A nanobody against a Blautia winged helix-turn-helix regulator

The target is a winged helix-turn-helix transcriptional regulator from Blautia, or possibly one domain of it: MLNRKDFLFMKILYKEKCTSYFISMTMREVAAEVGTSKSTVYRSFLKLLEKGLIKKGCLSEKAETYYLTEKGIKTIENGGYEEC

The starting design is a nanobody of 118 residues: QVKLEESGGGLVQAGGSLRLSCAASGRLSSNVAVGWFRQTPGKERELVAAISLKYGSIHYADSVKGRFTISRDNAKSTVYLQMNSLKPEDTAVYYCAAHDVRTDDLYWGPGTQVTVSS

The two are predicted to dock like this:
């Protein structure tokens, strides 16, 4: 089951239009946007990857990047997000 | 099944311009993102520019910002890369690629050579 931080990180990817292999964000970028640690983002991303809500995109200067899959986009658009 | 073909490559002097085209064999659905990559011998392909056909969002590599512009033709299944102020270090084989985000398929064109002489 997704928690509040999982939806927050997905909302960041959605807001930044990270929805394809080519247009994607690193964990460091997501962490900086939220103001949290990379390790917090990493733990959430492991879950999101397993559930097929995000996937790895192309490398950005050797850093792994991530984007919302269609399933991830549907989850956000169908009201899975609570206002912060 | 989508086939991609690049065109518009060639030889140009430094400071010059070229426009690359990426033509798809069928209509690109709105669920496609298109990227331009370039590769020099012995190096990995690097992302140059990308456009999401669904959201219209655009990304450029830092090395080409302000010089290259990605665009699309709404009436045709074609994506363009306008390359201005070309430098010798822009010399590479340029590939277009499409990511169909619904199927998660990646399609690559055969590439077109761009050579920038000083």

Residues are numbered sequentially along each chain, not by an antibody scheme. All structures here are computed, and each mutation's effect is inferred from how a prediction model rates the interface, not from measurement.

The nanobody starts out against a target loop, where its Ala33, Phe37, Ala50, Ala97, His99 and Leu106 gather around the target's Phe22. In CDR2, Tyr55 and Ser57 lie against the target's Lys17. In CDR3, Asp104 forms a salt bridge with Lys55 and a hydrogen bond with Tyr67, both on target strands. Each trial mutates the incumbent, the best design so far, and is compared with it.

What does p.Ser57Gln + p.His99Asn do to the starting design? The pair is predicted to be damaging. Ser57 in CDR2 rests against the target's Lys17, while His99 in CDR3 contacts the target's Ser20, Tyr21, Phe22 and Tyr67 and hydrogen-bonds to the Tyr21 backbone. The variant cannot be placed reliably. Asparagine can hydrogen-bond but lacks a ring, which may matter among aromatic neighbours, though the longer Gln57 could also be responsible.

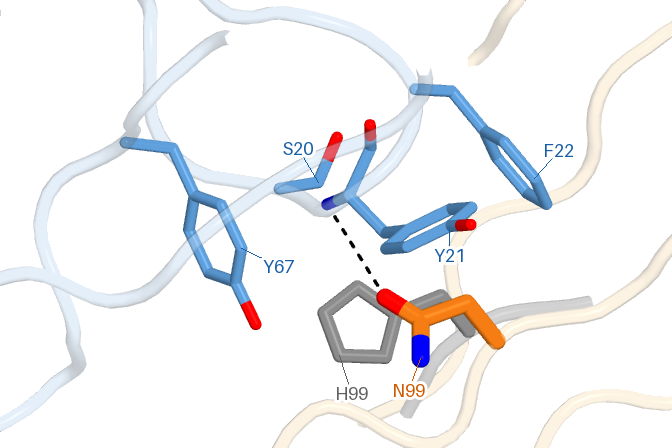
The site of p.His99Asn with target Ser20, Tyr21, Phe22 and Tyr67; in the close-ups the old side chain is gray, the new one orange and the target's residues blue. Each close-up shows one of several predicted models, with close polar atoms joined by dashes; the text counts only contacts that most of the models share.

How does p.Gly35Ile + p.Leu106Tyr fare? The modelled interaction gets much weaker. Gly35 in CDR1 only grazes the target's Phe22, and Leu106 in CDR3 lies against its Tyr21 and Phe22. Both replacements add bulk near the same ring, so crowding is plausible, but the variant's position is too uncertain to show it.

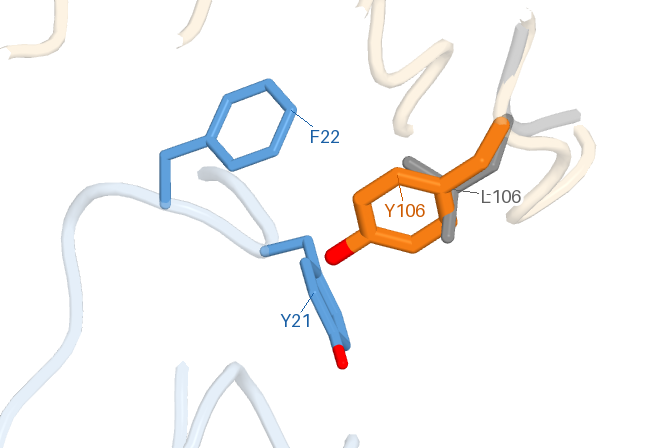
The mutation p.Leu106Tyr near target Tyr21 and Phe22, with the variant laid onto the earlier design's pose.

What follows from p.Val101Ile + p.Asp104Asn, both in CDR3? This combination is computed to be unfavorable. Isoleucine enlarges a side chain that touches the target's Ser20, and asparagine removes the charge that pairs with the target's Lys55. Either could cost something, and no dependable binding mode emerges.

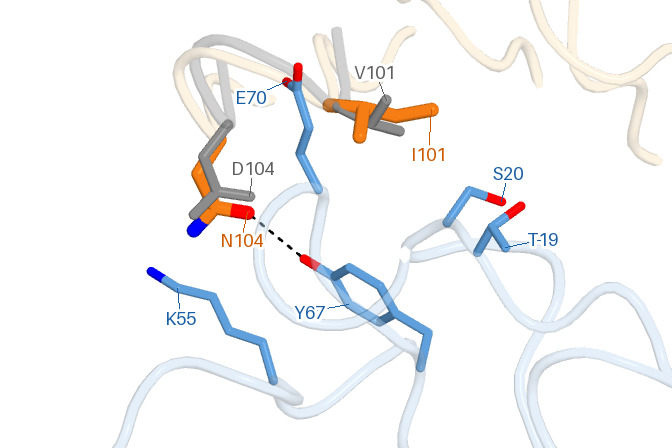
The mutations p.Val101Ile + p.Asp104Asn with target Ser20, Lys55 and Tyr67.

And p.Arg102Asp + p.Leu106Lys, in the same loop? They are predicted to be advantageous, and both enter the incumbent. Position 102 stays at the fringe of the target's Glu70. Lys106 keeps leucine's contact with the target's Tyr21, perhaps through its hydrocarbon stem, but gives up Phe22.

Elsewhere, the nanobody's Asn31 gains a hydrogen bond to Glu70, its Ala33 and Tyr55 ease off the target's Phe22 and Lys17 respectively, and its Asp62 no longer sits close to the target's similarly charged Glu61. A small shift of the whole nanobody may explain the gain, which cannot be assigned to either mutation alone.

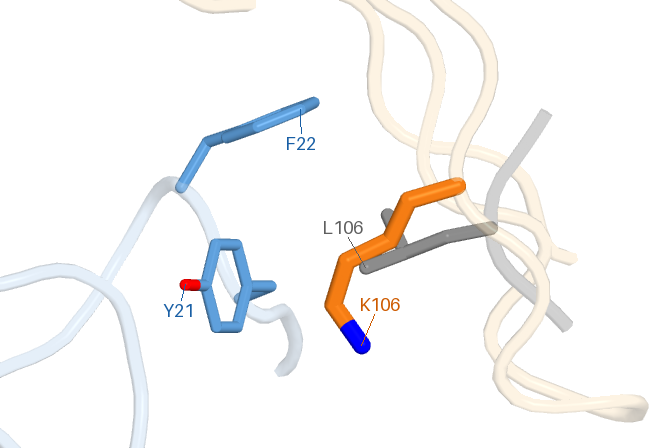
The mutation p.Leu106Lys with target Tyr21 and Phe22.

What happens with p.His99Phe alone? It is predicted to be severely damaging, and the nanobody has no reliable placement. Phenylalanine offers a ring to the target's Tyr21, Phe22 and Tyr67, but it is larger than histidine and its side chain cannot hydrogen-bond to the Tyr21 backbone. Aromatic character alone appears insufficient.

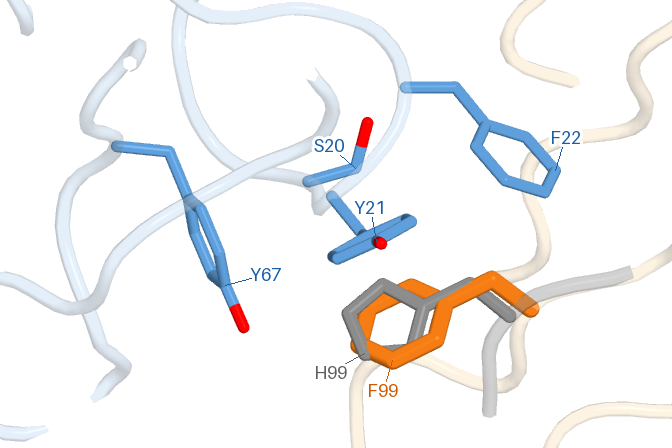
The site of p.His99Phe with target Ser20, Tyr21, Phe22 and Tyr67.

How does CDR3 respond to p.Ala97Met + p.Lys106Gly? The modelled interaction weakens sharply. Methionine puts a long side chain where a methyl group meets the target's Phe22, while glycine removes the side chain lying against its Tyr21. Crowding, lost contact or a looser loop could each contribute, but the predicted arrangement is too doubtful to say.

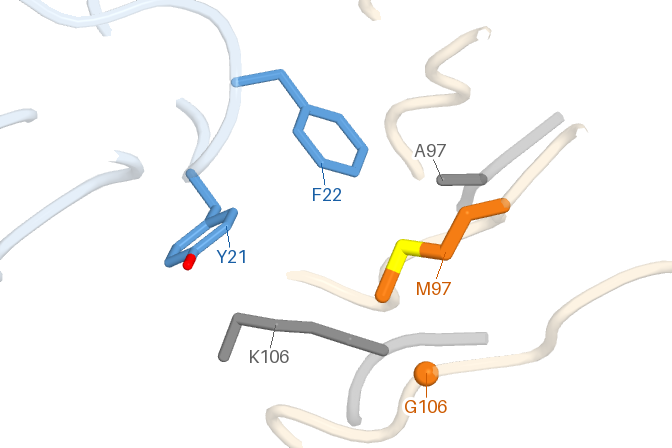
The mutations p.Ala97Met + p.Lys106Gly with target Tyr21 and Phe22.

What is the effect of p.Val101Met? It is computed to be unfavorable. Methionine keeps valine's contact with the target's Ser20 and also reaches its Tyr67, and the nanobody's Ala33 returns to the target's Phe22. However, the nanobody's His99 loses touch with Ser20. A larger residue at 101 may disturb that histidine, at a cost the added contacts do not repay.

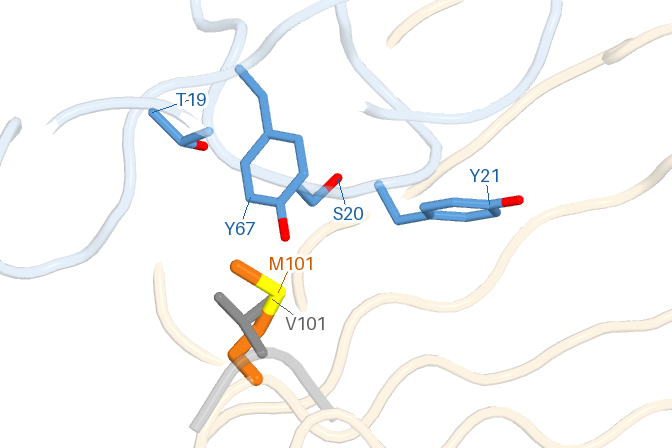
The mutation p.Val101Met with target Thr19, Ser20, Tyr21 and Tyr67.

Where does p.Lys54Arg + p.Asp104Gln lead? The modelled interaction gets weaker. In CDR2, Arg54 preserves the lysine's salt bridge with the target's Glu70. Gln104 touches the target's Lys55 and hydrogen-bonds to its Tyr67, but cannot form the aspartate's salt bridge. Lost charge pairing is the likelier cause and fits the earlier asparagine result, although neither trial changes position 104 alone.

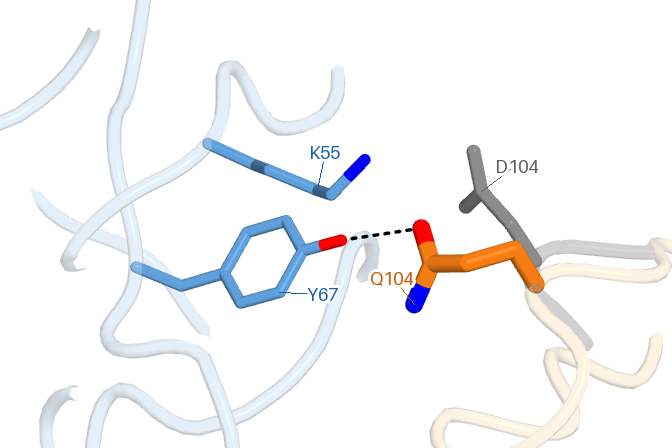
The mutation p.Asp104Gln with target Lys55 and Tyr67.

What about p.His99Ala? The change is computed to be highly unfavorable, leaving the nanobody's position unresolved. A methyl group can neither span the target's Ser20, Tyr21, Phe22 and Tyr67 nor hydrogen-bond to the Tyr21 backbone. Alongside the asparagine and phenylalanine results, this suggests the site needs both histidine's shape and its polarity.

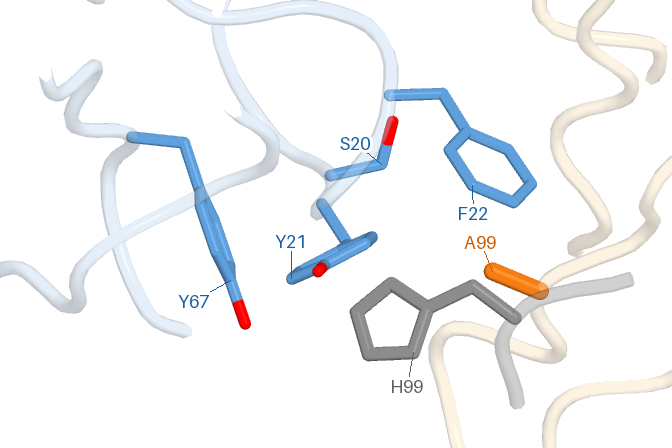
The site of p.His99Ala with target Ser20, Tyr21, Phe22 and Tyr67.

How does p.Ala33Gly + p.Tyr55His compare? It is predicted to be damaging. Ala33 in CDR1 only brushes the target's Ser20 and Phe22, whereas the nanobody's Tyr55 now lies against the target's Thr19 and Ile73 and hydrogen-bonds to its Glu70. Histidine may be too short for that role, and glycine may loosen CDR1. The variant is not placed firmly enough to check either idea.

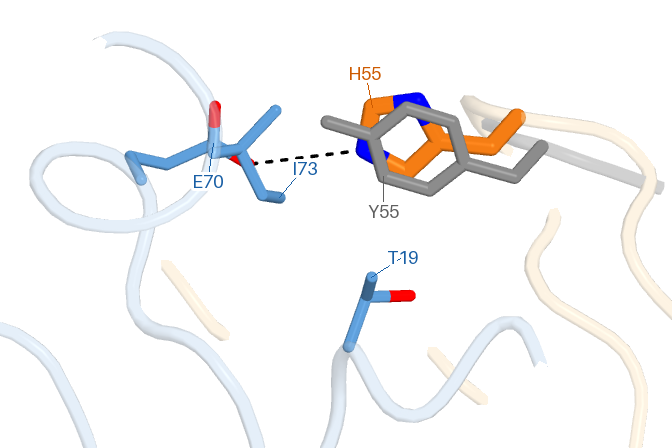
The site of p.Tyr55His with target Thr19, Glu70 and Ile73.

What does p.Val34Tyr do in CDR1? The modelled interaction gets stronger, and Tyr34 is carried forward. Both valine and tyrosine make only glancing contact with the target's Phe22, so the contacts do not explain the gain. An effect on the nanobody's own shape is possible.

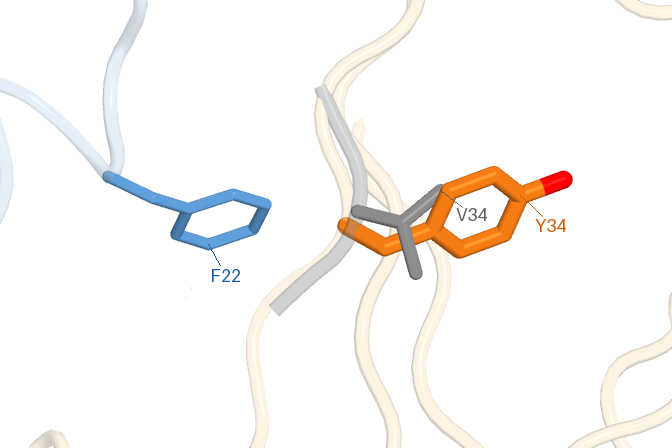
The mutation p.Val34Tyr with target Phe22.

What comes of p.Ala33Ser + p.Ser52His? The pair is computed to be favorable and joins the incumbent. Ser33 adds a hydroxyl that hydrogen-bonds to the target's Ser20. In CDR2, Ser52 scarcely reaches the target's Thr19 and Ile23, but His52 lies against Thr19 and Ser20 and hydrogen-bonds to both the side chain and backbone of Thr19.

The nanobody's His59 also gains contact with Ile23, while its Val101 leaves Ser20. Both new residues appear suited to this polar stretch of loop, though their separate shares are unknown.

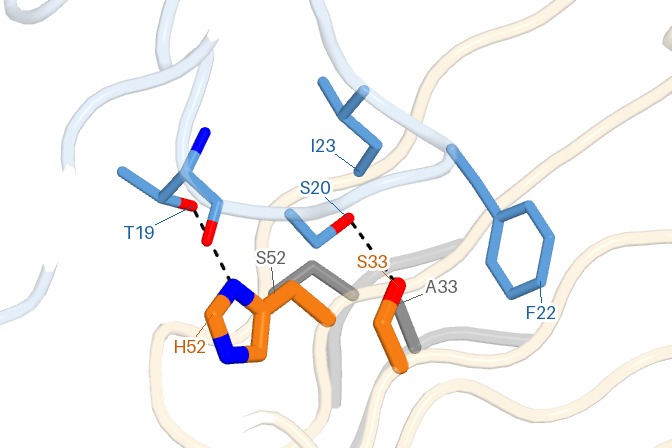
The mutations p.Ala33Ser + p.Ser52His with target Thr19, Ser20, Phe22 and Ile23.

What if p.Ser33Ala + p.Lys106Leu restores two starting residues? The reversal is predicted to be damaging. Both side chains regain contact with the target's Phe22, and Leu106 still meets its Tyr21, but the hydrogen bond from position 33 to its Ser20 disappears. Extra hydrophobic contact seems not to make up for the polar residues given up.

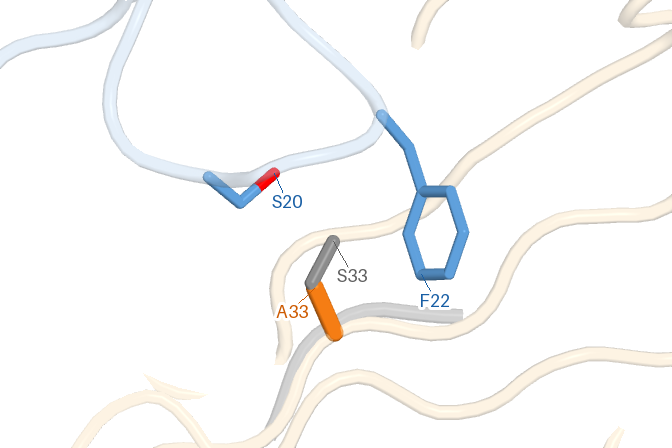
The mutation p.Ser33Ala with target Ser20 and Phe22.

How about p.Ser33Leu? The modelled interaction becomes far weaker, with no trustworthy placement. Leucine cannot supply serine's hydrogen bond to the target's Ser20. Since alanine also lacks that bond yet stays docked, leucine's bulk is probably an additional problem.

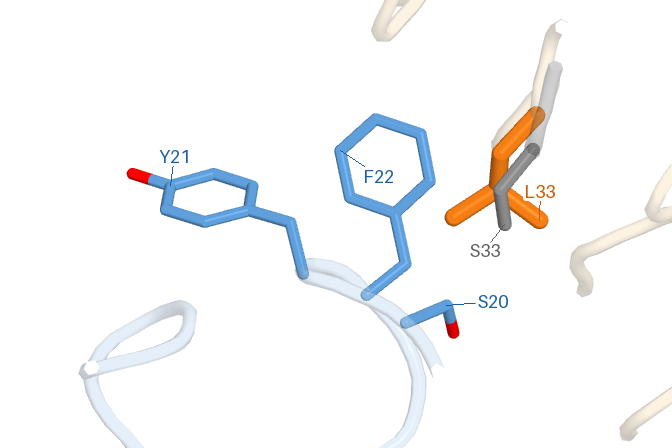
The site of p.Ser33Leu with target Ser20, Tyr21 and Phe22.

What does p.Ala50Phe bring to CDR2? It is computed to be strongly unfavorable. Alanine fits against the target's Phe22 and Ile23. Phenylalanine matches their hydrophobic chemistry but probably needs more room than they leave, and the model cannot settle on a binding mode.

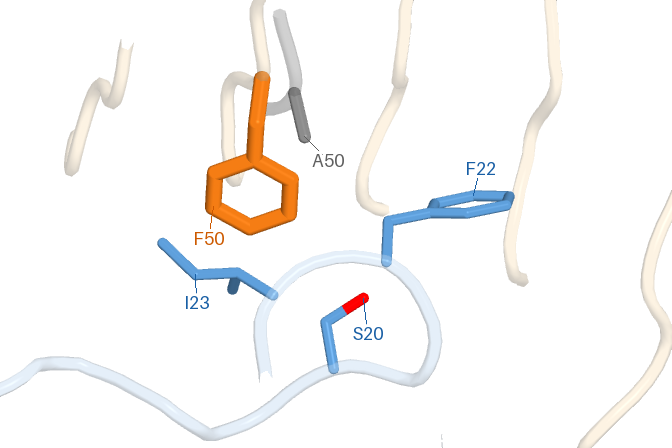
The site of p.Ala50Phe with target Ser20, Phe22 and Ile23.

How does p.Tyr34Ile + p.Tyr55His turn out? It is predicted to be very damaging. Position 34 still only skims the target's Phe22. His55 gives up tyrosine's close fit against the target's Thr19, Glu70 and Ile73, along with the hydrogen bond to Glu70.

The nanobody's His52 also loses the Thr19 backbone and Ser20, and its His59 loses the target's Ile23. Tyr55 may help seat all of CDR2, although removing the ring at 34 could contribute.

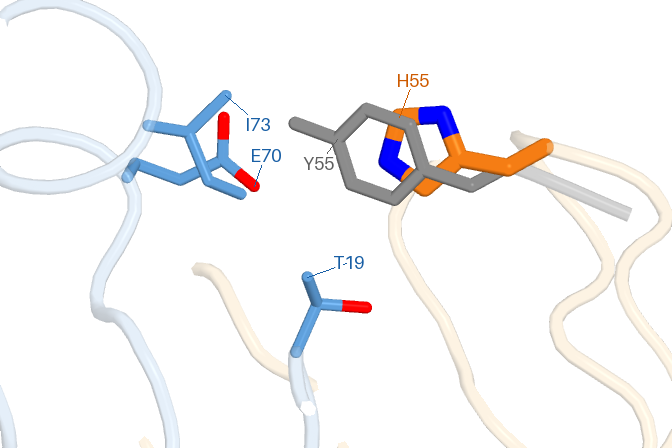
The mutation p.Tyr55His with target Thr19, Glu70 and Ile73.

What is the result of p.Gly35Met + p.Ala50Glu? The modelled interaction gets much weaker, and the docking is uncertain. Methionine adds bulk where glycine just skirts the target's Phe22, and glutamate brings both size and charge against its Phe22 and Ile23. Crowding would fit the other trials at these positions, and burying a charge may add to the cost.

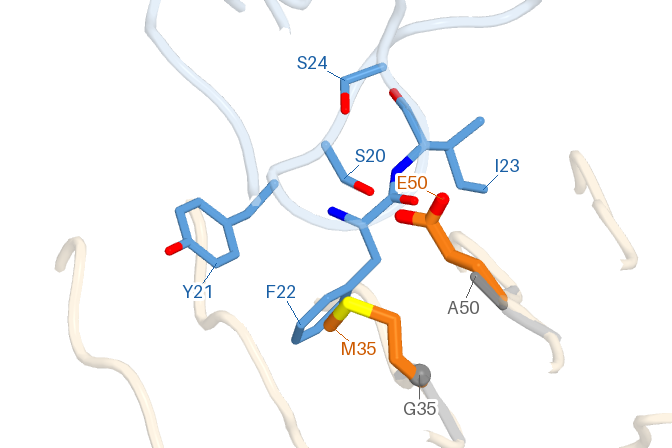
The mutations p.Gly35Met + p.Ala50Glu with target Phe22, Ile23 and neighbouring residues, the variant laid onto the earlier design's pose.

What does p.Tyr34Phe change? It is predicted to be tolerated, performing about the same, so the incumbent keeps Tyr34. Either ring has only marginal contact with the target's Phe22. The hydroxyl seems dispensable, which suggests the advantage over valine comes from the ring.

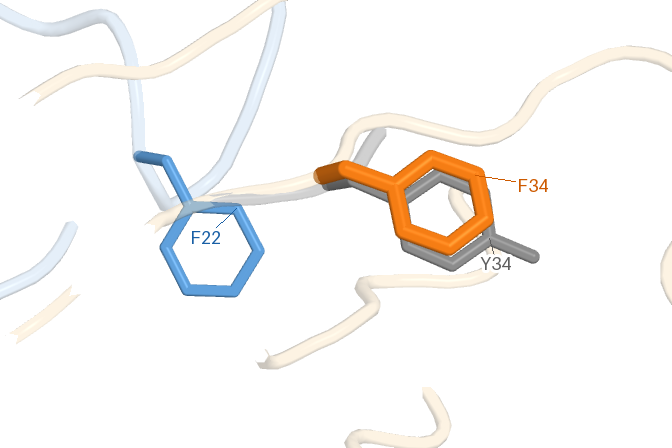
The mutation p.Tyr34Phe with target Phe22.

The best design overall carries p.Ala33Ser + p.Val34Tyr + p.Ser52His + p.Arg102Asp + p.Leu106Lys. Its modelled interaction is far stronger than the starting design's, and its interface is predicted with confidence.

Its sequence is: QVKLEESGGGLVQAGGSLRLSCAASGRLSSNVSYGWFRQTPGKERELVAAIHLKYGSIHYADSVKGRFTISRDNAKSTVYLQMNSLKPEDTAVYYCAAHDVDTDDKYWGPGTQVTVSS

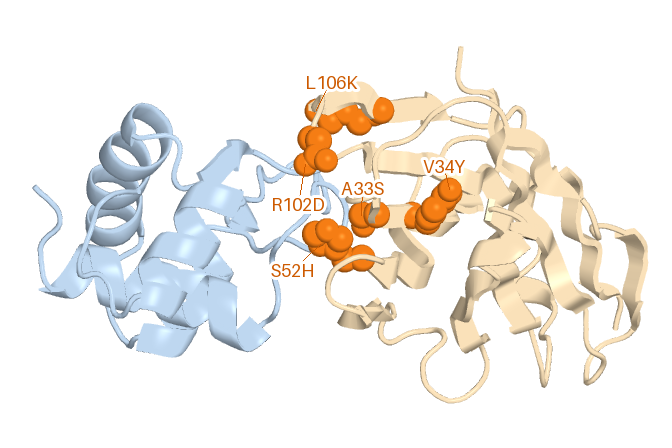
The whole final complex, with the target pale blue, the nanobody pale orange and side chains that differ from the start as orange spheres.

The predictions favor a binder that fits closely around the target loop from Thr19 to Ile23. The nanobody's Phe37, Leu47, Ala50 and Ala97 surround the target's Phe22, and its His99 supplies a compact polar ring that bonds to the target's Tyr21 backbone. Ser33 and His52 provide hydrogen bonds to the target's Ser20 and Thr19. Around this centre, the favored design has Asn31, Lys54 and Tyr55 facing the target's Glu70, an acidic Asp104 opposite its Lys55, and Lys106 along its Tyr21. An aromatic residue is preferred at nanobody position 34, for reasons the contacts leave unclear.

The predictions argue against replacing the nanobody's His99 or adding bulk at 33, 50 or 101. Less certainly, because these mutations come in pairs, they argue against enlarging Gly35 or Ala97, shortening Tyr55 or neutralizing Asp104. On this target they favor small side chains beside Phe22 and well-placed polar groups over added hydrophobic bulk.